Client: The target is a DUF2541 domain-containing protein from Sphingomonadales.

Target sequence: MKILPFLVLSLGATALGTATAAQAQAGWRTVGYKTVSRGSDRDTINLRGNMRDRQIRVCALNRPIHFTRLTVRFQNGGVQDLPVRRILNAGTCTAPQKLNGQRRNIAAVNMTYSRFAPGTLPIIRVQAR

Starting minibinder: MSEEERRVRELVAEMERLLREGKADEALRIAEENRPFFAAVYGRLSEESQRKIREVLDAINEALEQ

Consultant: Every structure and binding outcome here comes from computation, and none from measurement.

Client: Does the first trial, L28I, D58R and N61Q, weaken or strengthen the binder's grip?

Consultant: It greatly weakens the predicted grip. In the starting binder, L28 rests on target T30 and Y33, D58 hydrogen-bonds to target T35, and N61 to the backbone of target Y33. The variant cannot be placed reliably, and no single replacement can be blamed.

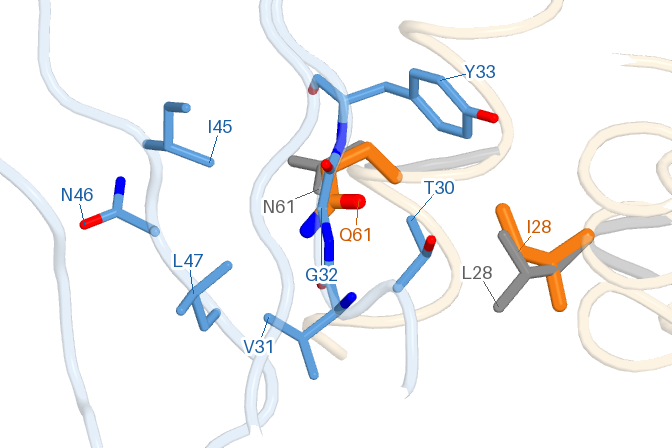
N61Q and L28I overlaid on the earlier pose near target T30, G32 and Y33, with old side chains gray, new ones orange and target residues blue. Only one of the repeated predictions is pictured each time, with dashes for its possible hydrogen bonds; some don't hold up in repeat predictions, and the text doesn't count them.

Client: Would swapping the running best for the R35F variant improve our hit?

Consultant: No, it is a large predicted setback. Binder R35 lies against target R125, positive beside positive. Removing that repulsion sounds helpful, yet no dependable binding mode emerges, which the contacts do not explain.

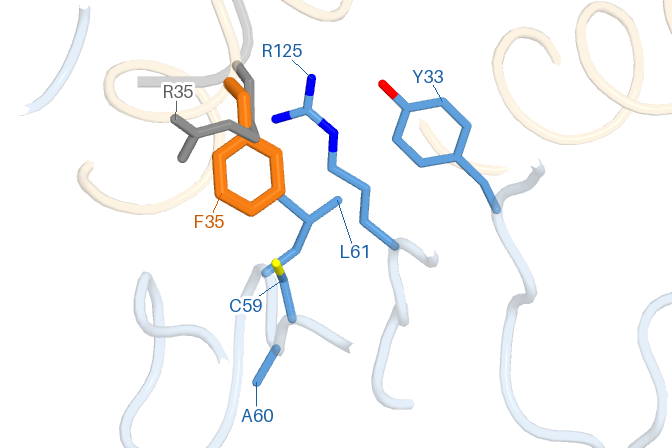
R35F near target Y33, L61 and R125.

Client: Identify the impact of L57G on binding strength.

Consultant: Predicted strength falls sharply. Binder L57 nestles against target Y33 and I123, while the variant has no convincing fit. Glycine removes that hydrophobic side chain and may also loosen the third helix.

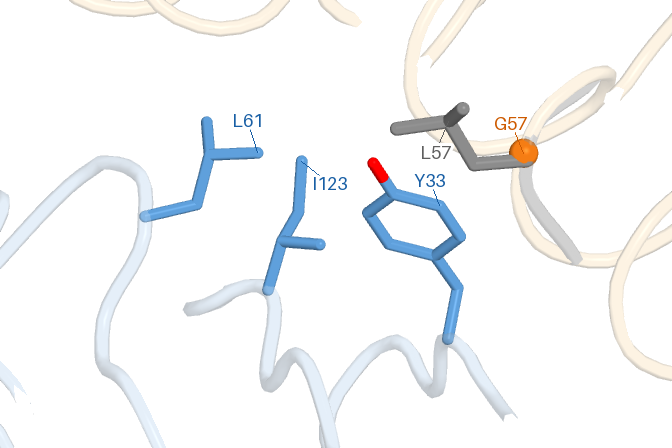
L57G overlaid on the earlier pose near target Y33, L61 and I123.

Client: What's the effect of D58A?

Consultant: Negative, and strongly so in the prediction. Binder D58 hydrogen-bonds to both the backbone and side chain of target T35. Alanine leaves the docking uncertain, perhaps because this spot prefers a polar, acidic group.

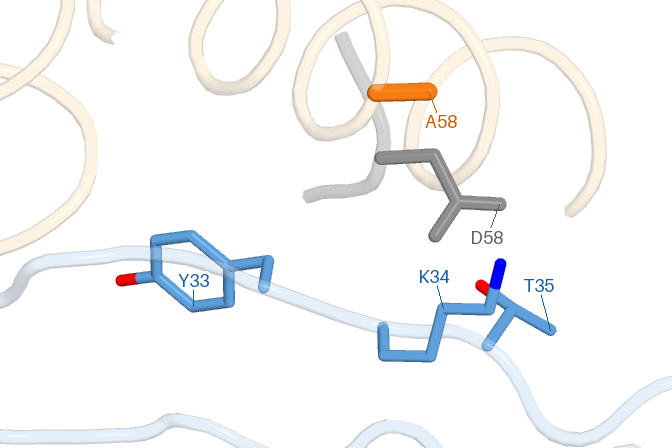
D58A near target Y33, K34 and T35.

Client: True or false: D58Q, N61L and E65L together would favor binding.

Consultant: False; they are predicted to disfavor it heavily. These third-helix positions originally meet target T35, Y33 and N46, respectively. Leucine side chains cannot hydrogen-bond and glutamine lacks aspartate's charge, either of which might explain why no clear complex forms. The start remains the running best.

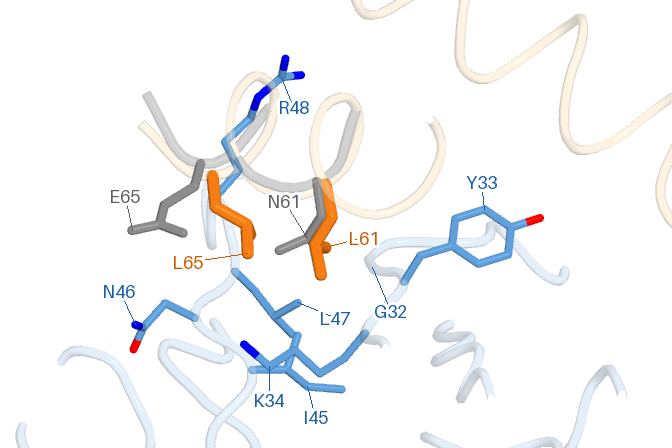
N61L and E65L overlaid on the earlier pose near target G32, Y33 and N46.

Client: Would moving to R29A, R35F and P36Q improve our hit?

Consultant: Yes, a large predicted improvement, and all three carry forward. On the binder's second helix, F35 lies against target Y33, L61 and R125, Q36 grazes target G91, and position 29 still has no lasting contact. Binder F38 and A39 now reach target L61, and E32 bonds to target Q127, although binder D25 loses its salt bridge to target R48.

Covering the hydrophobic patch plausibly helps. But R35F alone does badly, so any benefit from it seems to depend on one or both companions.

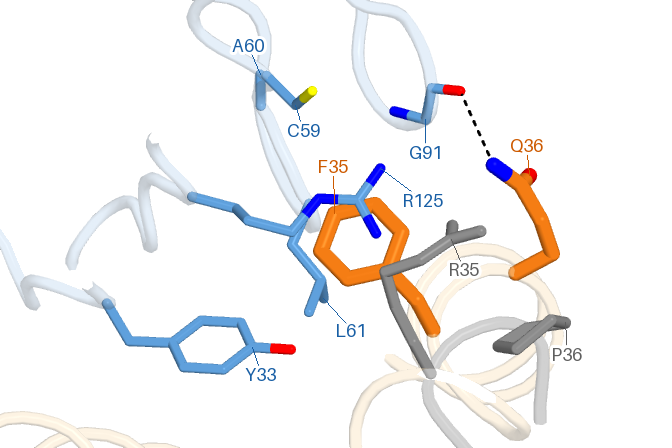
R35F and P36Q near target Y33, L61, G91 and R125.

Client: Do E32T, L57A and D58N tighten or loosen the grip?

Consultant: They loosen the modelled grip severely, leaving no trustworthy placement. Binder E32 hydrogen-bonds to target T30, Y33 and Q127 and pairs with target R125. Threonine drops that charge, alanine offers target Y33 less surface, and asparagine removes the acid beside target T35. Any of these could contribute.

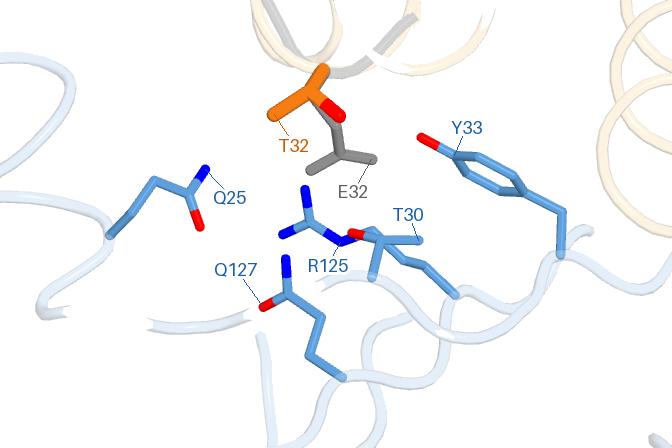
E32T overlaid on the earlier pose near target T30, Y33, R125 and Q127.

Client: What does L64Y do to binding strength?

Consultant: Computed strength drops steeply. Binder L64 skims target T30, V31, G32 and R48, whereas tyrosine brushes only V31 and R48. The larger ring may fit poorly, but such light contacts hardly explain the size of the loss.

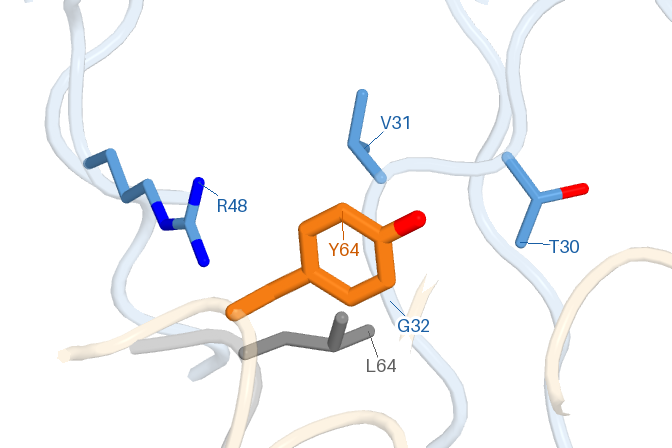
L64Y near target T30, V31, G32 and R48.

Client: What is the effect of E55D?

Consultant: Neutral, by prediction. Neither acid makes lasting contact with the target from this third-helix position, and the charge is preserved. The running best keeps E55.

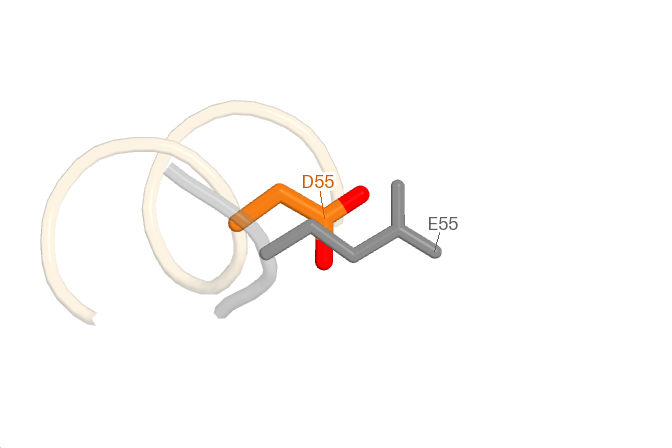
E55D, with no target residue close enough to be drawn.

Client: True or false: E32D, F35G and N61F would favor binding.

Consultant: False; predicted binding is far poorer, with no settled pose. The replacements shorten the acid paired with target R125, remove the ring covering target Y33 and L61, and put a bulky group where asparagine bonds to the target backbone. Their effects cannot be separated.

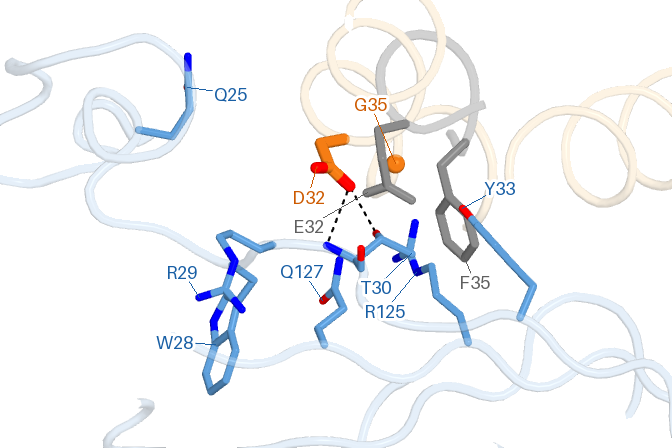
E32D and F35G near target T30, Y33 and R125.

Client: Does I60K weaken or strengthen the grip?

Consultant: It weakens the expected grip. Binder I60 only grazes target Y33, and lysine leans on it more fully. However, binder A31, E32 and F38 lose their packing against target Y33, T30 and L61, respectively, so the long, charged chain may disturb its neighbors.

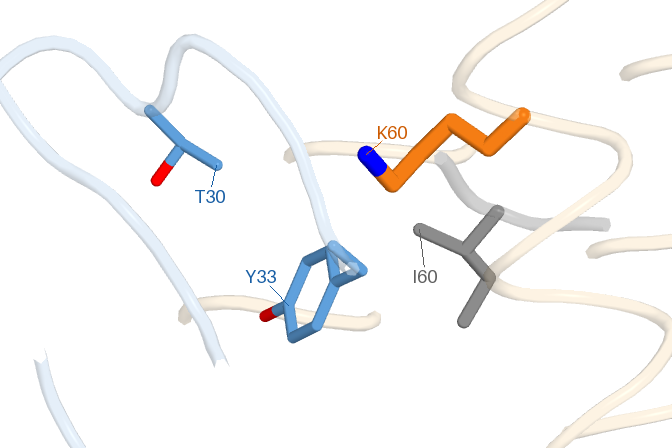
I60K near target T30 and Y33.

Client: Would the A24P, V56I and E65Q variant improve on the running best?

Consultant: Yes, a predicted improvement, and all three are kept. Binder Q65 retains glutamate's contact with target N46 and adds a hydrogen bond to its backbone. Binder D25 regains its salt bridge to target R48, while F38 leaves target L61. Binder positions 24 and 56 have no lasting target contact before or after, but could act through the fold, so Q65 cannot take sole credit.

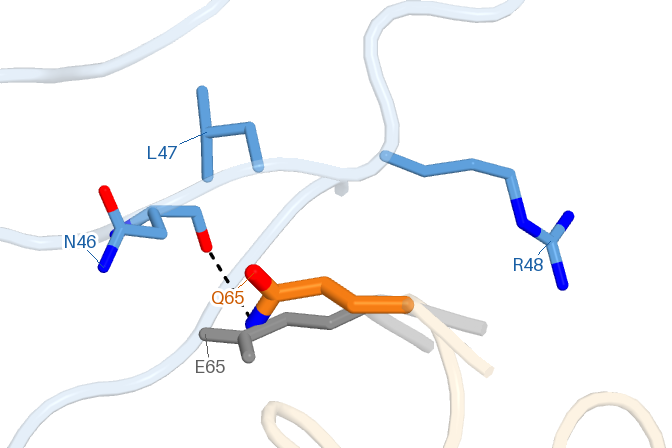
E65Q near target N46, L47 and R48.

Client: Identify the impact of E32I on binding strength.

Consultant: Predicted strength decreases greatly, and the binder finds no reliable position. Isoleucine can reproduce neither glutamate's hydrogen bonds to target T30 and Y33 nor its salt bridge to target R125. This lone replacement suggests the site needs a polar partner, probably an acid.

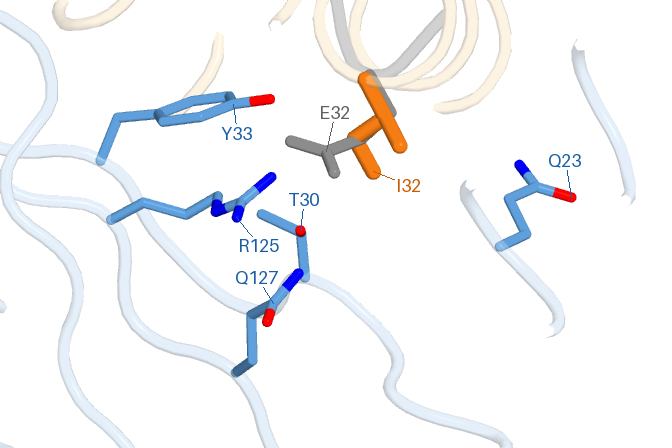
E32I overlaid on the earlier pose near target T30, Y33 and R125.

Client: What's the verdict on A31L?

Consultant: Negative, by a wide computed margin. Both residues touch target Y33, but with leucine the binder shifts. Its Y42 loses hydrogen bonds to target N62 and T120, and its R54 loses the bond to T120. There seems to be room only for a small side chain.

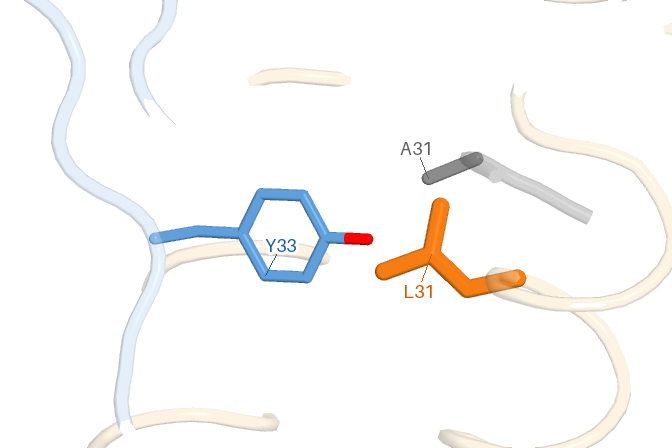
A31L beside target Y33.

Client: True or false: E32M, Y42R and N61Q would favor binding.

Consultant: False; they are expected to hurt it badly, and no credible complex appears. Methionine removes the acid facing target R125. Arginine replaces a tyrosine that covers target L61 and I123 and bonds to N62 and T120, while glutamine lengthens a side chain bonded to the target backbone. Given E32I, losing the acid might suffice.

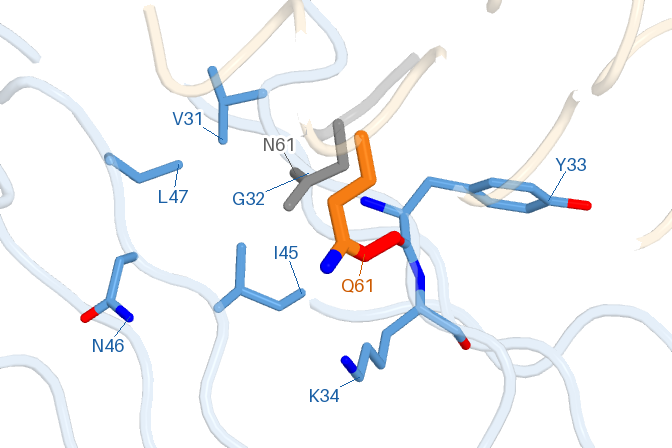
N61Q near target G32, Y33 and N46.

Client: Would switching to E32D, D58E and Q65E improve our hit?

Consultant: No, it is predicted to be a lateral change, and the running best stays. Binder D32 preserves the bonds to target T30, Y33 and R125. Binder E58 lets go of target T35, and E65 loses the backbone bond to target N46. New contacts from binder F35 and Q36 to target G91 may compensate, so the T35 bonds appear dispensable in this setting.

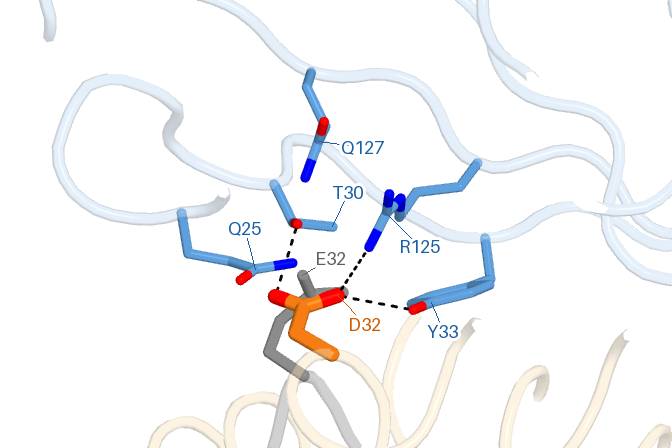
E32D near target T30, Y33 and R125.

Client: Do E32D, A39P and Q65E weaken or strengthen the grip?

Consultant: They weaken it drastically in the prediction, leaving the pose unresolved. Binder A39 sits in the second helix against target L61, and proline tends to disrupt helices. That makes A39P the likeliest cause, since the other replacements are tolerated in the previous trial, though it is not tested alone.

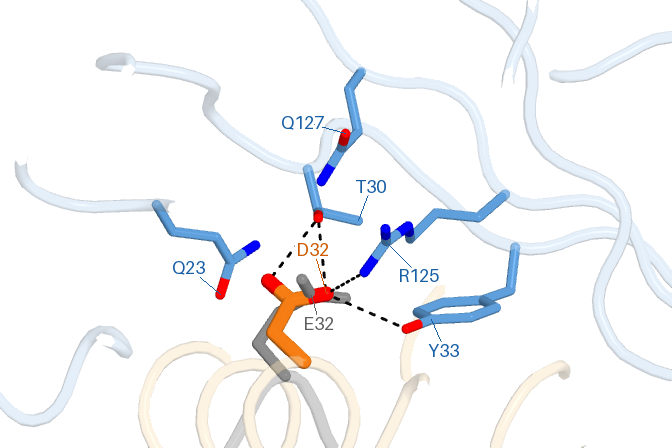
E32D with target T30, Y33, R125 and Q127.

Client: How does N61G affect binding strength?

Consultant: Predicted strength increases, making this the running best. Binder N61 lies on target G32 and Y33 and bonds to the backbone of Y33 and N46, whereas glycine merely brushes Y33. Elsewhere, binder F35 and Q36 engage target G91 and F38 returns to target L61, although binder L28 and A31 ease off Y33 and the D25 salt bridge goes. Removing the side chain may let the binder settle more favorably.

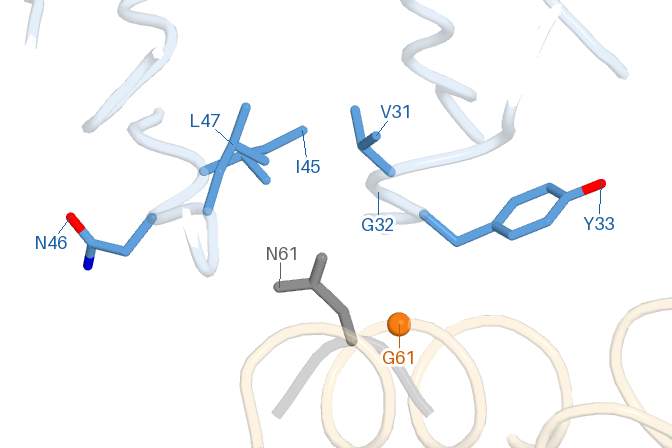
N61G near target G32, Y33 and N46.

Client: And the effect of A29R, I56V and G61N?

Consultant: Negative, with a large predicted loss. Binder N61 recovers its bond to the backbone of target Y33, and D25 its salt bridge, but binder F35 and Q36 lose target G91. Binder positions 29 and 56 still lack lasting target contacts. The loss exceeds the gain from N61G, hinting that one or both matter indirectly.

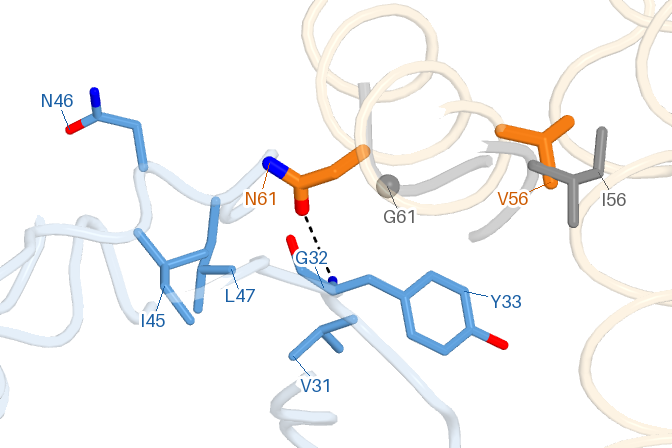
G61N and I56V, with target G32, Y33 and N46.

Client: Which design is best overall?

Consultant: The one carrying A24P, R29A, R35F, P36Q, V56I, N61G and E65Q. It has a confidently modelled interface and is predicted to bind far better than the start.

Final sequence: MSEEERRVRELVAEMERLLREGKPDEALAIAEENFQFFAAVYGRLSEESQRKIREILDAIGEALQQ

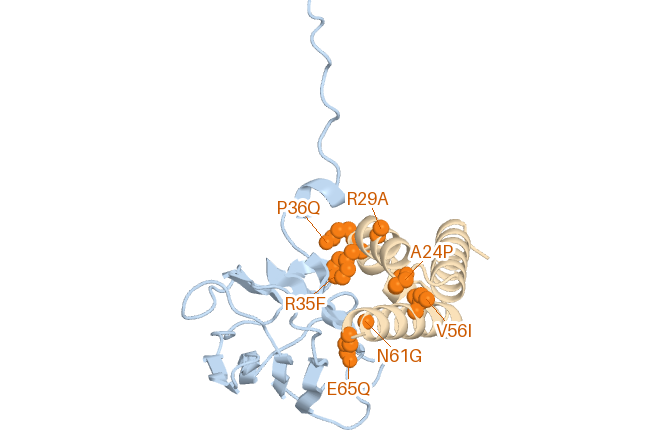
The final complex, with the target pale blue, the binder pale orange and side chains that differ from the start as orange spheres.

Client: What does this target want from a binder?

Consultant: On the binder's second helix, the predictions favor an acid at 32 for target T30, Y33 and R125, and tyrosine at 42 for target N62, T120 and I123. They favor covering target L61 with binder F35, F38 and A39, though F35 succeeds only in designs that also carry A29 and Q36, the latter bonding to target G91.

On the third helix, they favor hydrophobic L57 against target Y33 and I123, an acid at 58 near target T35, glycine at 61, and leucine at 64 beside target T30 and V31. Binder R54 and Q65 add hydrogen bonds to target T120 and N46, respectively.

They argue against extra bulk at binder positions 31 and 64, lysine at 60, glycine at 57, nonpolar residues at 32 or 58, and probably proline at 39.